Biochemist: Let's set down the two sequences first. The target is the pilus assembly protein HicB from Verrucomicrobiae, possibly only one domain of it: MKARTEIEAIASRYLKWVRWSEEDECYVGSIPDLCGDCCHGDDEALVYAKLVSIAEDLVADFLEKGQLPRISARLQVAEPV
The binder is a nanobody, and this is the starting design: EVQLLESGGGLVQPGGSLRLSCAASGRIKFPISMAWFRQAPGKERELVSEIYFIDNIYYADSVKGRFTISRDNSKNTLYLQMNSLKPEDTAVYYCNARIINGGEIVDYWGQGTLVTVSS

Folding the sequences together gives this model.
Amino acid sequence: MKARTEIEAIASRYLKWVRWSEEDECYVGSIPDLCGDCCHGDDEALVYAKLVSIAEDLVADFLEKGQLPRISARLQVAEPV
Amino acid sequence: EVQLLESGGGLVQPGGSLRLSCAASGRIKFPISMAWFRQAPGKERELVSEIYFIDNIYYADSVKGRFTISRDNSKNTLYLQMNSLKPEDTAVYYCNARIINGGEIVDYWGQGTLVTVSS
């Protein structure tokens, strides 16, 4: 089992999601609390891998500034409560 | 292919105000942030203020309370309102945009606008 860096541990806490975009005819990746929509591609799994890398880069940047964004995004549940 | 064009620099007395503008053109698909940097003679370029598209705003300690960054998304324009200017604010001010391209963060820079604060 690999040890995670502090940046990896923090970045893993941010919601990342991938969706098909009919308008763009590709998958679009998003990190709502760090960058919003921020990558795309034809391979859904590869788009998710890009999101992981982007999240780590942005977390490092925000940590240097002392400004780590709040983790506020949540997956919506189809049948809440 | 993003082009940034700064304007609004000039000569101003201590205590005065200036408003810098930066017009962005070209295709911006996945923006991260826009920022102002400055470089005084003999010094390294330093970050002055950054506004993220997720609405987080950063100010360097030296400008907090005096400078205000803002963005007009309808015109793709970044502003820096500089109040209570001091001689140490004298520098070339550069507009910066950070955009994701191919899964990597890429910086684009303007050519700069000179701000001189002198009696």
Numbering simply runs along each chain as shown. Where does the nanobody sit?

Structural biologist: Its three CDR loops cover a mixed patch. A target helix supplies Ile54, Asp57, Leu58, Asp61, Phe62 and Lys65. Strands supply Cys35, Asp37, Cys38, Cys39 and His40, and loops add Pro32, Asp33, Leu34, Gln67 and Pro69. So there is a greasy area, with charges of both signs beside it. Both the structures and the binding outcomes here are computed from models of the complex; none of it has been measured.

Biochemist: Start with F53V in CDR2, a large aromatic exchanged for a small aliphatic. How does it do?

Structural biologist: Predicted binding is stronger, so this design becomes the parent. The binder's Phe53 has no steady contact with the target, whereas Val53 rests against the target's Cys35. A compact nonpolar side chain probably suits that spot better than a bulky ring.

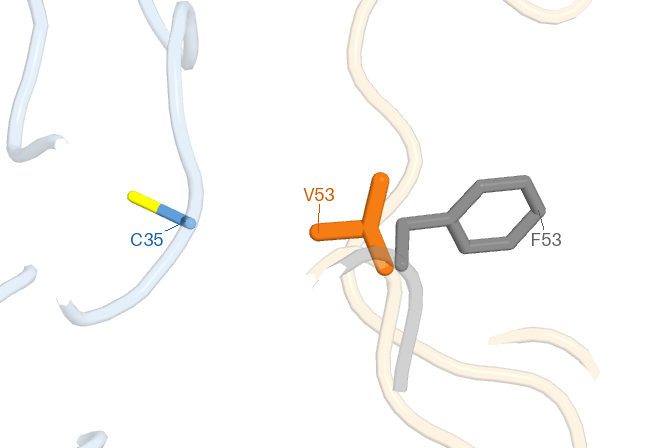
F53V in close-up, with the old side chain in gray, the new one in orange and the target's Cys35 in blue. Only one of the repeated predictions is pictured each time, with dashes for its possible hydrogen bonds; the text counts only contacts that most of the models share.

Biochemist: Next, Y58Q, also in CDR2. It trades an aromatic ring for a polar amide.

Structural biologist: This one falls far behind in the prediction, and the parent stays. Tyr58 lies against the target's Lys65 and Gln67. With Gln58, the model can't settle on a reliable placement for the binder. The likely loss is the ring's broad surface, which an amide doesn't replace.

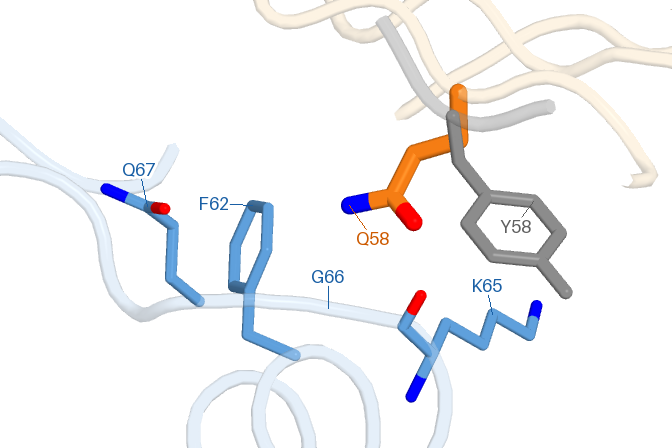
Y58Q in close-up, with the target's Phe62, Lys65, Gly66 and Gln67.

Biochemist: Now three together: F30W in CDR1, I54E in CDR2 and I100V in CDR3.

Structural biologist: The design scores below the parent, which is kept. Phe30 touches the target's Asp37, Cys38, Cys39 and His40. Trp30 gives up Cys39 but reaches Asp24, Cys26 and Val28. The binder's Ile54 touches Asp33, Leu34, Cys35, Phe62 and Pro69, and Glu54 holds none of them steadily. Val100 keeps the target's Ile54 but loses Cys38. Elsewhere, Tyr52 loses its hydrogen bond to Asp61, while Asn56 gains one to the backbone of Leu34. A charged side chain in a greasy pocket is a plausible culprit, but the three changes can't be separated.

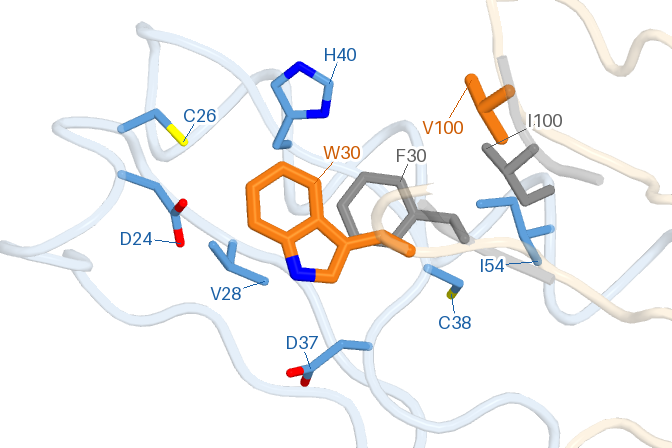
F30W and I100V in close-up, with the target's Asp24, Cys26, Val28, Asp37, Cys38, His40 and Ile54.

Biochemist: Another triple: N56L and Y58Q in CDR2, plus I105R in CDR3.

Structural biologist: Predicted binding is far weaker, and the parent stands. In the parent, Asn56 rests on the target's Phe62, Tyr58 covers Lys65 and Gln67, and Ile105 only grazes Asp57 and Leu58. No dependable placement survives the changes. Y58Q alone is already enough for a drop of this size, so Leu56 and Arg105 can't be judged here.

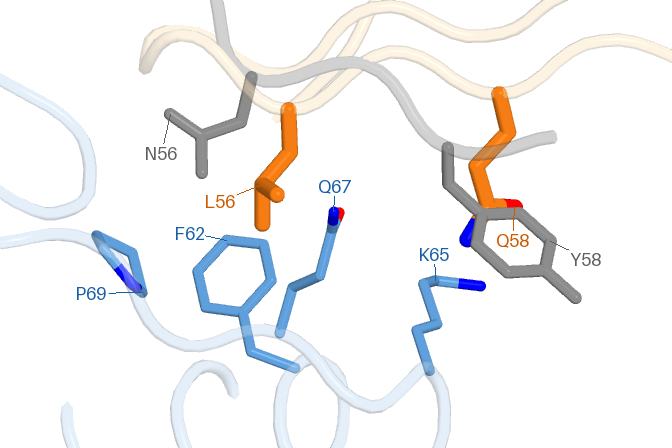
N56L and Y58Q in close-up, with the target's Phe62, Lys65, Gln67 and Pro69.

Biochemist: Four replacements this time: F30Y in CDR1, Y52A and Y58F in CDR2, and I105T in CDR3.

Structural biologist: Far behind the parent again, which remains in place. Tyr52 hydrogen-bonds to the target's Asp61 and Lys65 and lies against Phe62. Ala52 is too small and nonpolar to do either job, which may explain much of the fall. Still, the binder has no trustworthy pose, and nothing here isolates one change from the other three.

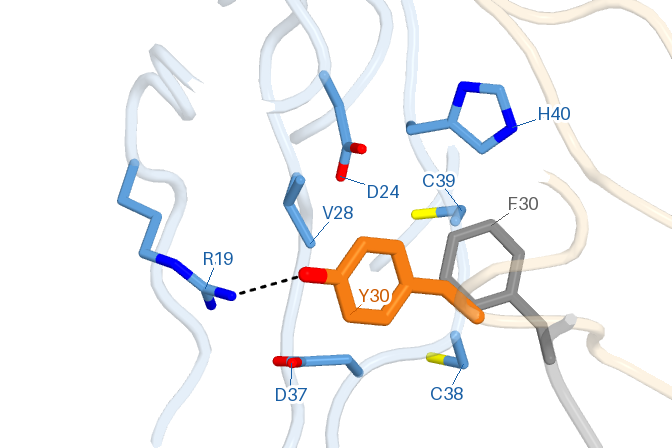
F30Y in close-up, with the target's Arg19, Asp24, Val28, Asp37, Cys38, Cys39 and His40.

Biochemist: Back to a single change, Y58I. The side chain stays nonpolar but loses its ring.

Structural biologist: It scores far below the parent, so nothing changes hands. Ile58 still touches the target's Gln67 but lets go of Lys65. Neighbors suffer too: the binder's Ile54 and Asn56 both lose Phe62, and the backbone hydrogen bond from Ile57 to Gln67 disappears. Being nonpolar isn't enough, it seems; the aromatic ring looks important here.

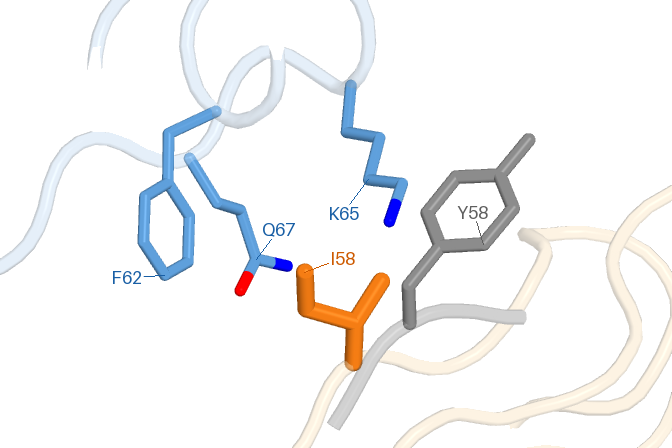
Y58I in close-up, with the target's Phe62, Lys65 and Gln67.

Biochemist: R98L, in CDR3, removes a positive charge. What follows?

Structural biologist: A large predicted loss, with the parent unchanged. Arg98 forms a salt bridge with the target's Asp61, although the target's Lys65, a like charge, is also close. Leu98 can't pair with an acid, and the model no longer places the binder with any certainty. The salt bridge appears to be worth more than the nearby repulsion costs.

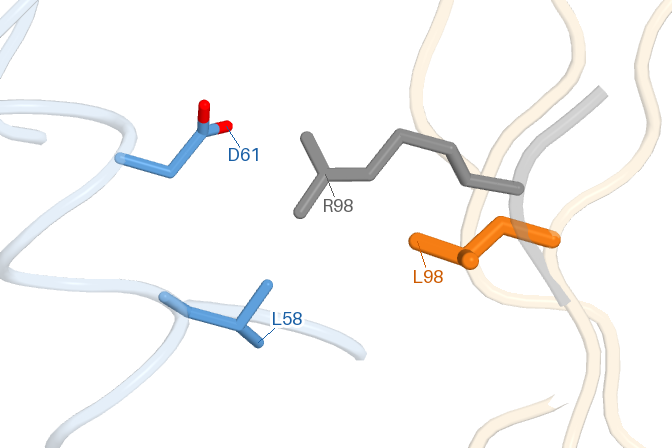
R98L in close-up, with the target's Leu58 and Asp61.

Biochemist: Three aromatic swaps come next: F30Y, Y52F and Y58F. The first adds a hydroxyl, and the other two each remove one.

Structural biologist: The design comes out behind, though not by the widest margin, and the parent holds. Tyr30 keeps Asp37, Cys38 and His40 but loses Cys39. Phe58 keeps both Lys65 and Gln67. Phe52 still lies on Phe62 but, without a hydroxyl, has lost the hydrogen bonds to Asp61 and Lys65. That is the clearest loss among the contacts, though the three swaps were made together.

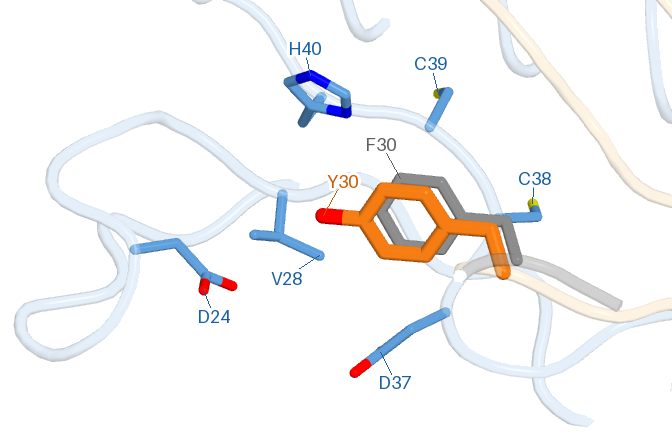
F30Y in close-up, with the target's Asp24, Val28, Asp37, Cys38, Cys39 and His40.

Biochemist: Then Y52Q in CDR2, with R98S and G103S in CDR3.

Structural biologist: Predicted binding is much weaker, and the parent is retained. Two side chains that engage the target's Asp61 change at once. Ser98 has no charge to offer that acid, and losing Arg98's charge has already proved costly by itself in the prediction. Gly103 makes only marginal contact with the target's Lys50 and Ile54. With no dependable pose, the shares of Gln52 and Ser103 remain unknown.

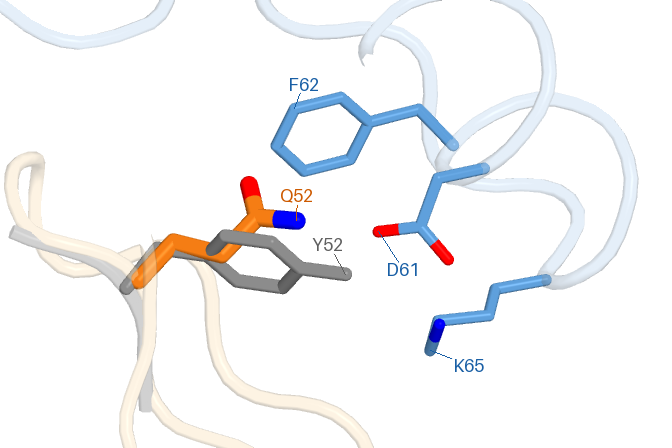
Y52Q in close-up, the variant laid onto the earlier design's pose, with the target's Asp61, Phe62 and Lys65.

Biochemist: What about K29N and F30Y in CDR1, Y58I in CDR2 and G103L in CDR3?

Structural biologist: Far below the parent, which stays. There are gains: Tyr30 keeps all of Phe30's contacts and adds a hydrogen bond to His40, Leu103 settles on the target's Lys50 and Ile54, and Ile100 reaches Cys35. But Asn29 loses Lys29's contact and hydrogen bond with His40, and Ile58 again drops Lys65. Since Y58I alone fares just as badly, it could account for the result; the added contacts don't rescue it.

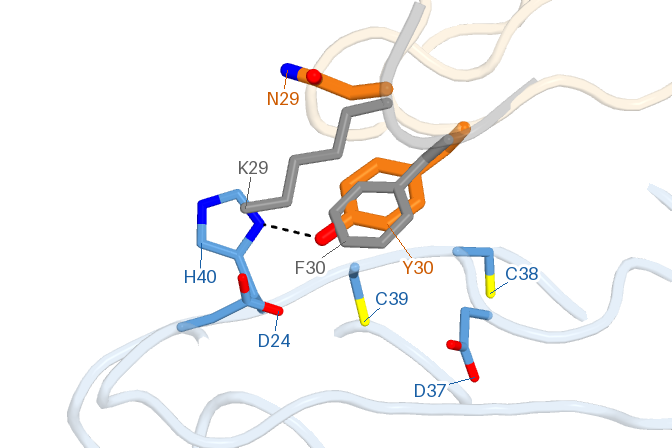
K29N and F30Y in close-up, with the target's Asp24, Asp37, Cys38, Cys39 and His40.

Biochemist: Now K29W in CDR1, together with R98D, G103P and I105L in CDR3.

Structural biologist: Another steep predicted drop, and no new parent. R98D turns a positive charge into a negative one near the target's Asp61, so attraction would probably become repulsion. The binder has no reliable placement, which leaves Trp29, Pro103 and Leu105 without a verdict of their own.

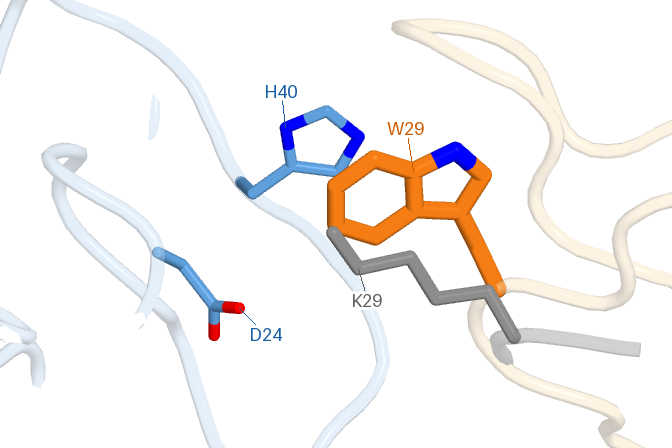
K29W in close-up, with the target's Asp24 and His40.

Biochemist: F30V, I54K, Y58S and I105Y: one in CDR1, two in CDR2, one in CDR3.

Structural biologist: This design trails the parent by a wide margin, so the parent carries on. Ser58 has no ring for Lys65 and Gln67, and Lys54 puts a charge where Ile54 touches mostly nonpolar residues. Either could plausibly hurt. The pose is too uncertain to apportion blame among the four.

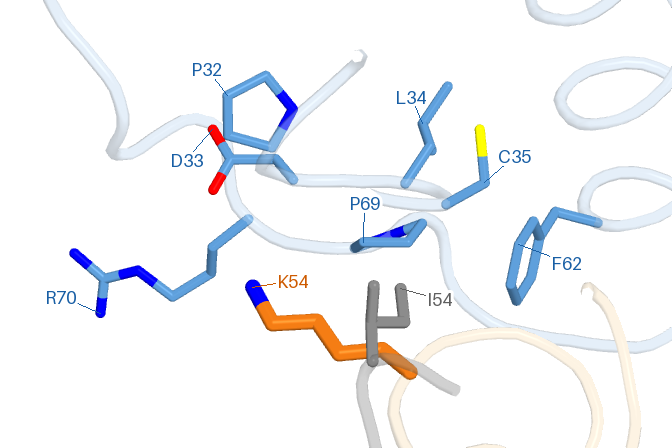
I54K in close-up, with the target's Pro32, Asp33, Leu34, Cys35, Phe62, Pro69 and Arg70.

Biochemist: Consider F30Y and I32V in CDR1 with Y58F in CDR2. Tyr52 is left alone.

Structural biologist: This design comes out ahead and becomes the parent. Tyr30 keeps Asp37, Cys38, Cys39 and His40 and adds a hydrogen bond to His40. Val32 stays on the target's Leu58, and Phe58 keeps Lys65 and Gln67. The binder's Ile54 does lose Cys35. The extra polar contact with His40 may help, but the gain belongs to the trio.

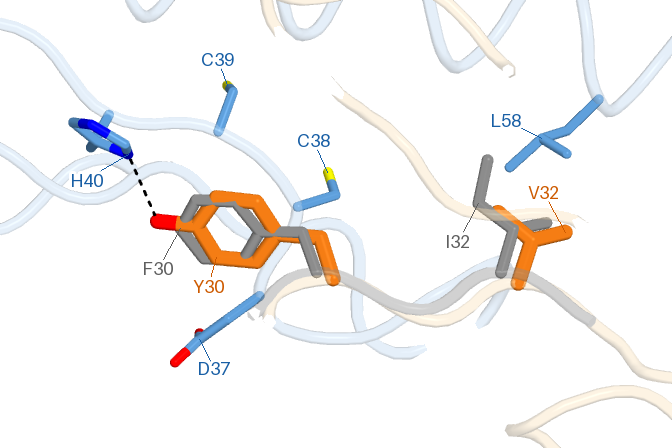
F30Y and I32V in close-up, with the target's Asp37, Cys38, Cys39, His40 and Leu58.

Biochemist: On that new parent, Y52G strips a CDR2 side chain down to nothing.

Structural biologist: Predicted binding collapses, and the parent survives. Tyr52 hydrogen-bonds to Asp61 and Lys65 and rests on Phe62 and Lys65. Glycine has no side chain to do any of that, and the binder loses its dependable pose. This is a single change, so the importance of Tyr52 shows directly.

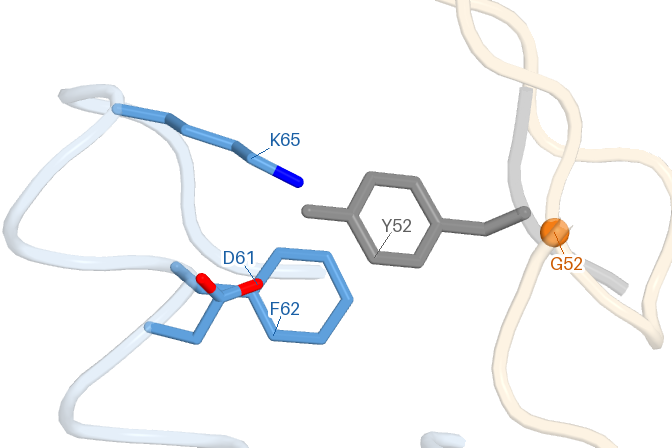
Y52G in close-up, with the target's Asp61, Phe62 and Lys65.

Biochemist: Four more: I28K in CDR1, N56E in CDR2, and N101D and D107S in CDR3.

Structural biologist: The design scores above its parent and replaces it. Glu56 keeps Phe62 and adds Pro69, and the binder's Ile54 regains Cys35. Positions 28, 101 and 107 have no steady target contact before or after, so the contacts don't show what they contribute. Glu56 is the visible difference, not a proven cause.

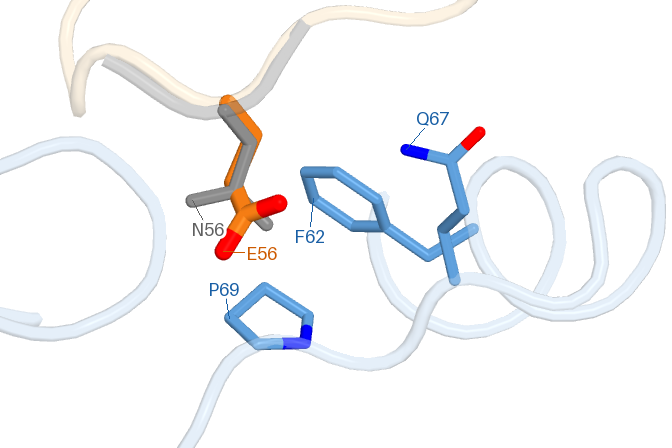
N56E in close-up, with the target's Phe62, Gln67 and Pro69.

Biochemist: And P31L in CDR1 with Y52D, I54M and F58G in CDR2?

Structural biologist: Far weaker in the prediction, so the parent is kept. Asp52 brings a negative charge near the target's Asp61, and Gly58 has no ring at all. Pro31 had only a faint contact with Cys35. No reliable pose remains, so Met54 can't be assessed separately.

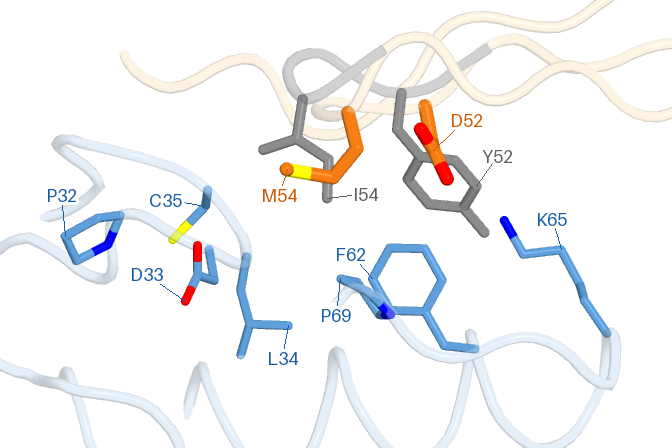
Y52D and I54M in close-up, with the target's Pro32, Asp33, Leu34, Cys35, Phe62, Lys65 and Pro69.

Biochemist: Which design finishes on top?

Structural biologist: The one that brought in I28K, N56E, N101D and D107S, on top of F53V, F30Y, I32V and Y58F. It is predicted to bind far more strongly than the starting design, and its modeled interface is confident. Its sequence is: EVQLLESGGGLVQPGGSLRLSCAASGRKKYPVSMAWFRQAPGKERELVSEIYVIDEIFYADSVKGRFTISRDNSKNTLYLQMNSLKPEDTAVYYCNARIIDGGEIVSYWGQGTLVTVSS

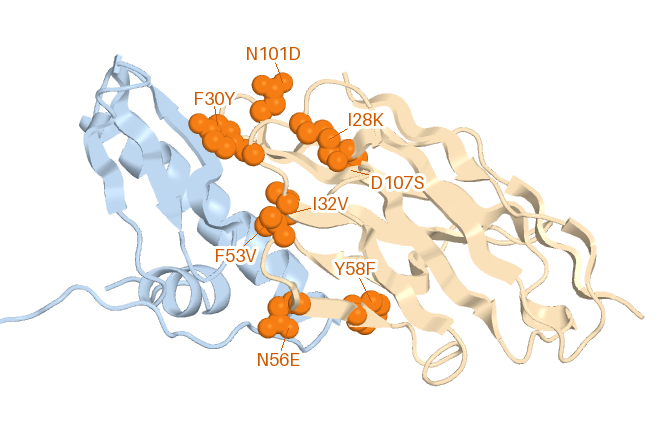
The whole final complex, with the target in pale blue, the binder in pale orange and the side chains that differ from the start as orange spheres.

Biochemist: So what does this target want from a binder?

Structural biologist: The predictions favor three anchors around the target's helix. Position 58 needs an aromatic ring: Tyr and Phe both hold Lys65 and Gln67, while Gln and Ile each fail alone. Position 52 favors Tyr, which combines a ring with hydrogen bonds to Asp61 and Lys65. Gly fails alone there, and every set with another residue at 52 falls behind. Position 98 favors Arg, to pair with Asp61; losing the charge is costly even as a lone change.

Around these, the binder's Ile54 fills the greasy area beside Leu34, Cys35, Phe62 and Pro69. Glu, Lys and Met there appear only in losing sets, so avoiding charge is sensible but not isolated. Val53 is a clear, single gain against Cys35. At position 30, Tyr suits the Cys38 and His40 region, although it appears in losing sets as well as a winning one. Glu56 is promising but came with three other changes.

Avoid giving up the ring at 58, the Tyr at 52 or the positive charge at 98: extra contacts elsewhere don't make up for Y58I in these predictions. Positions 29, 103 and 105 remain open, because they changed only in sets that also disturbed an anchor.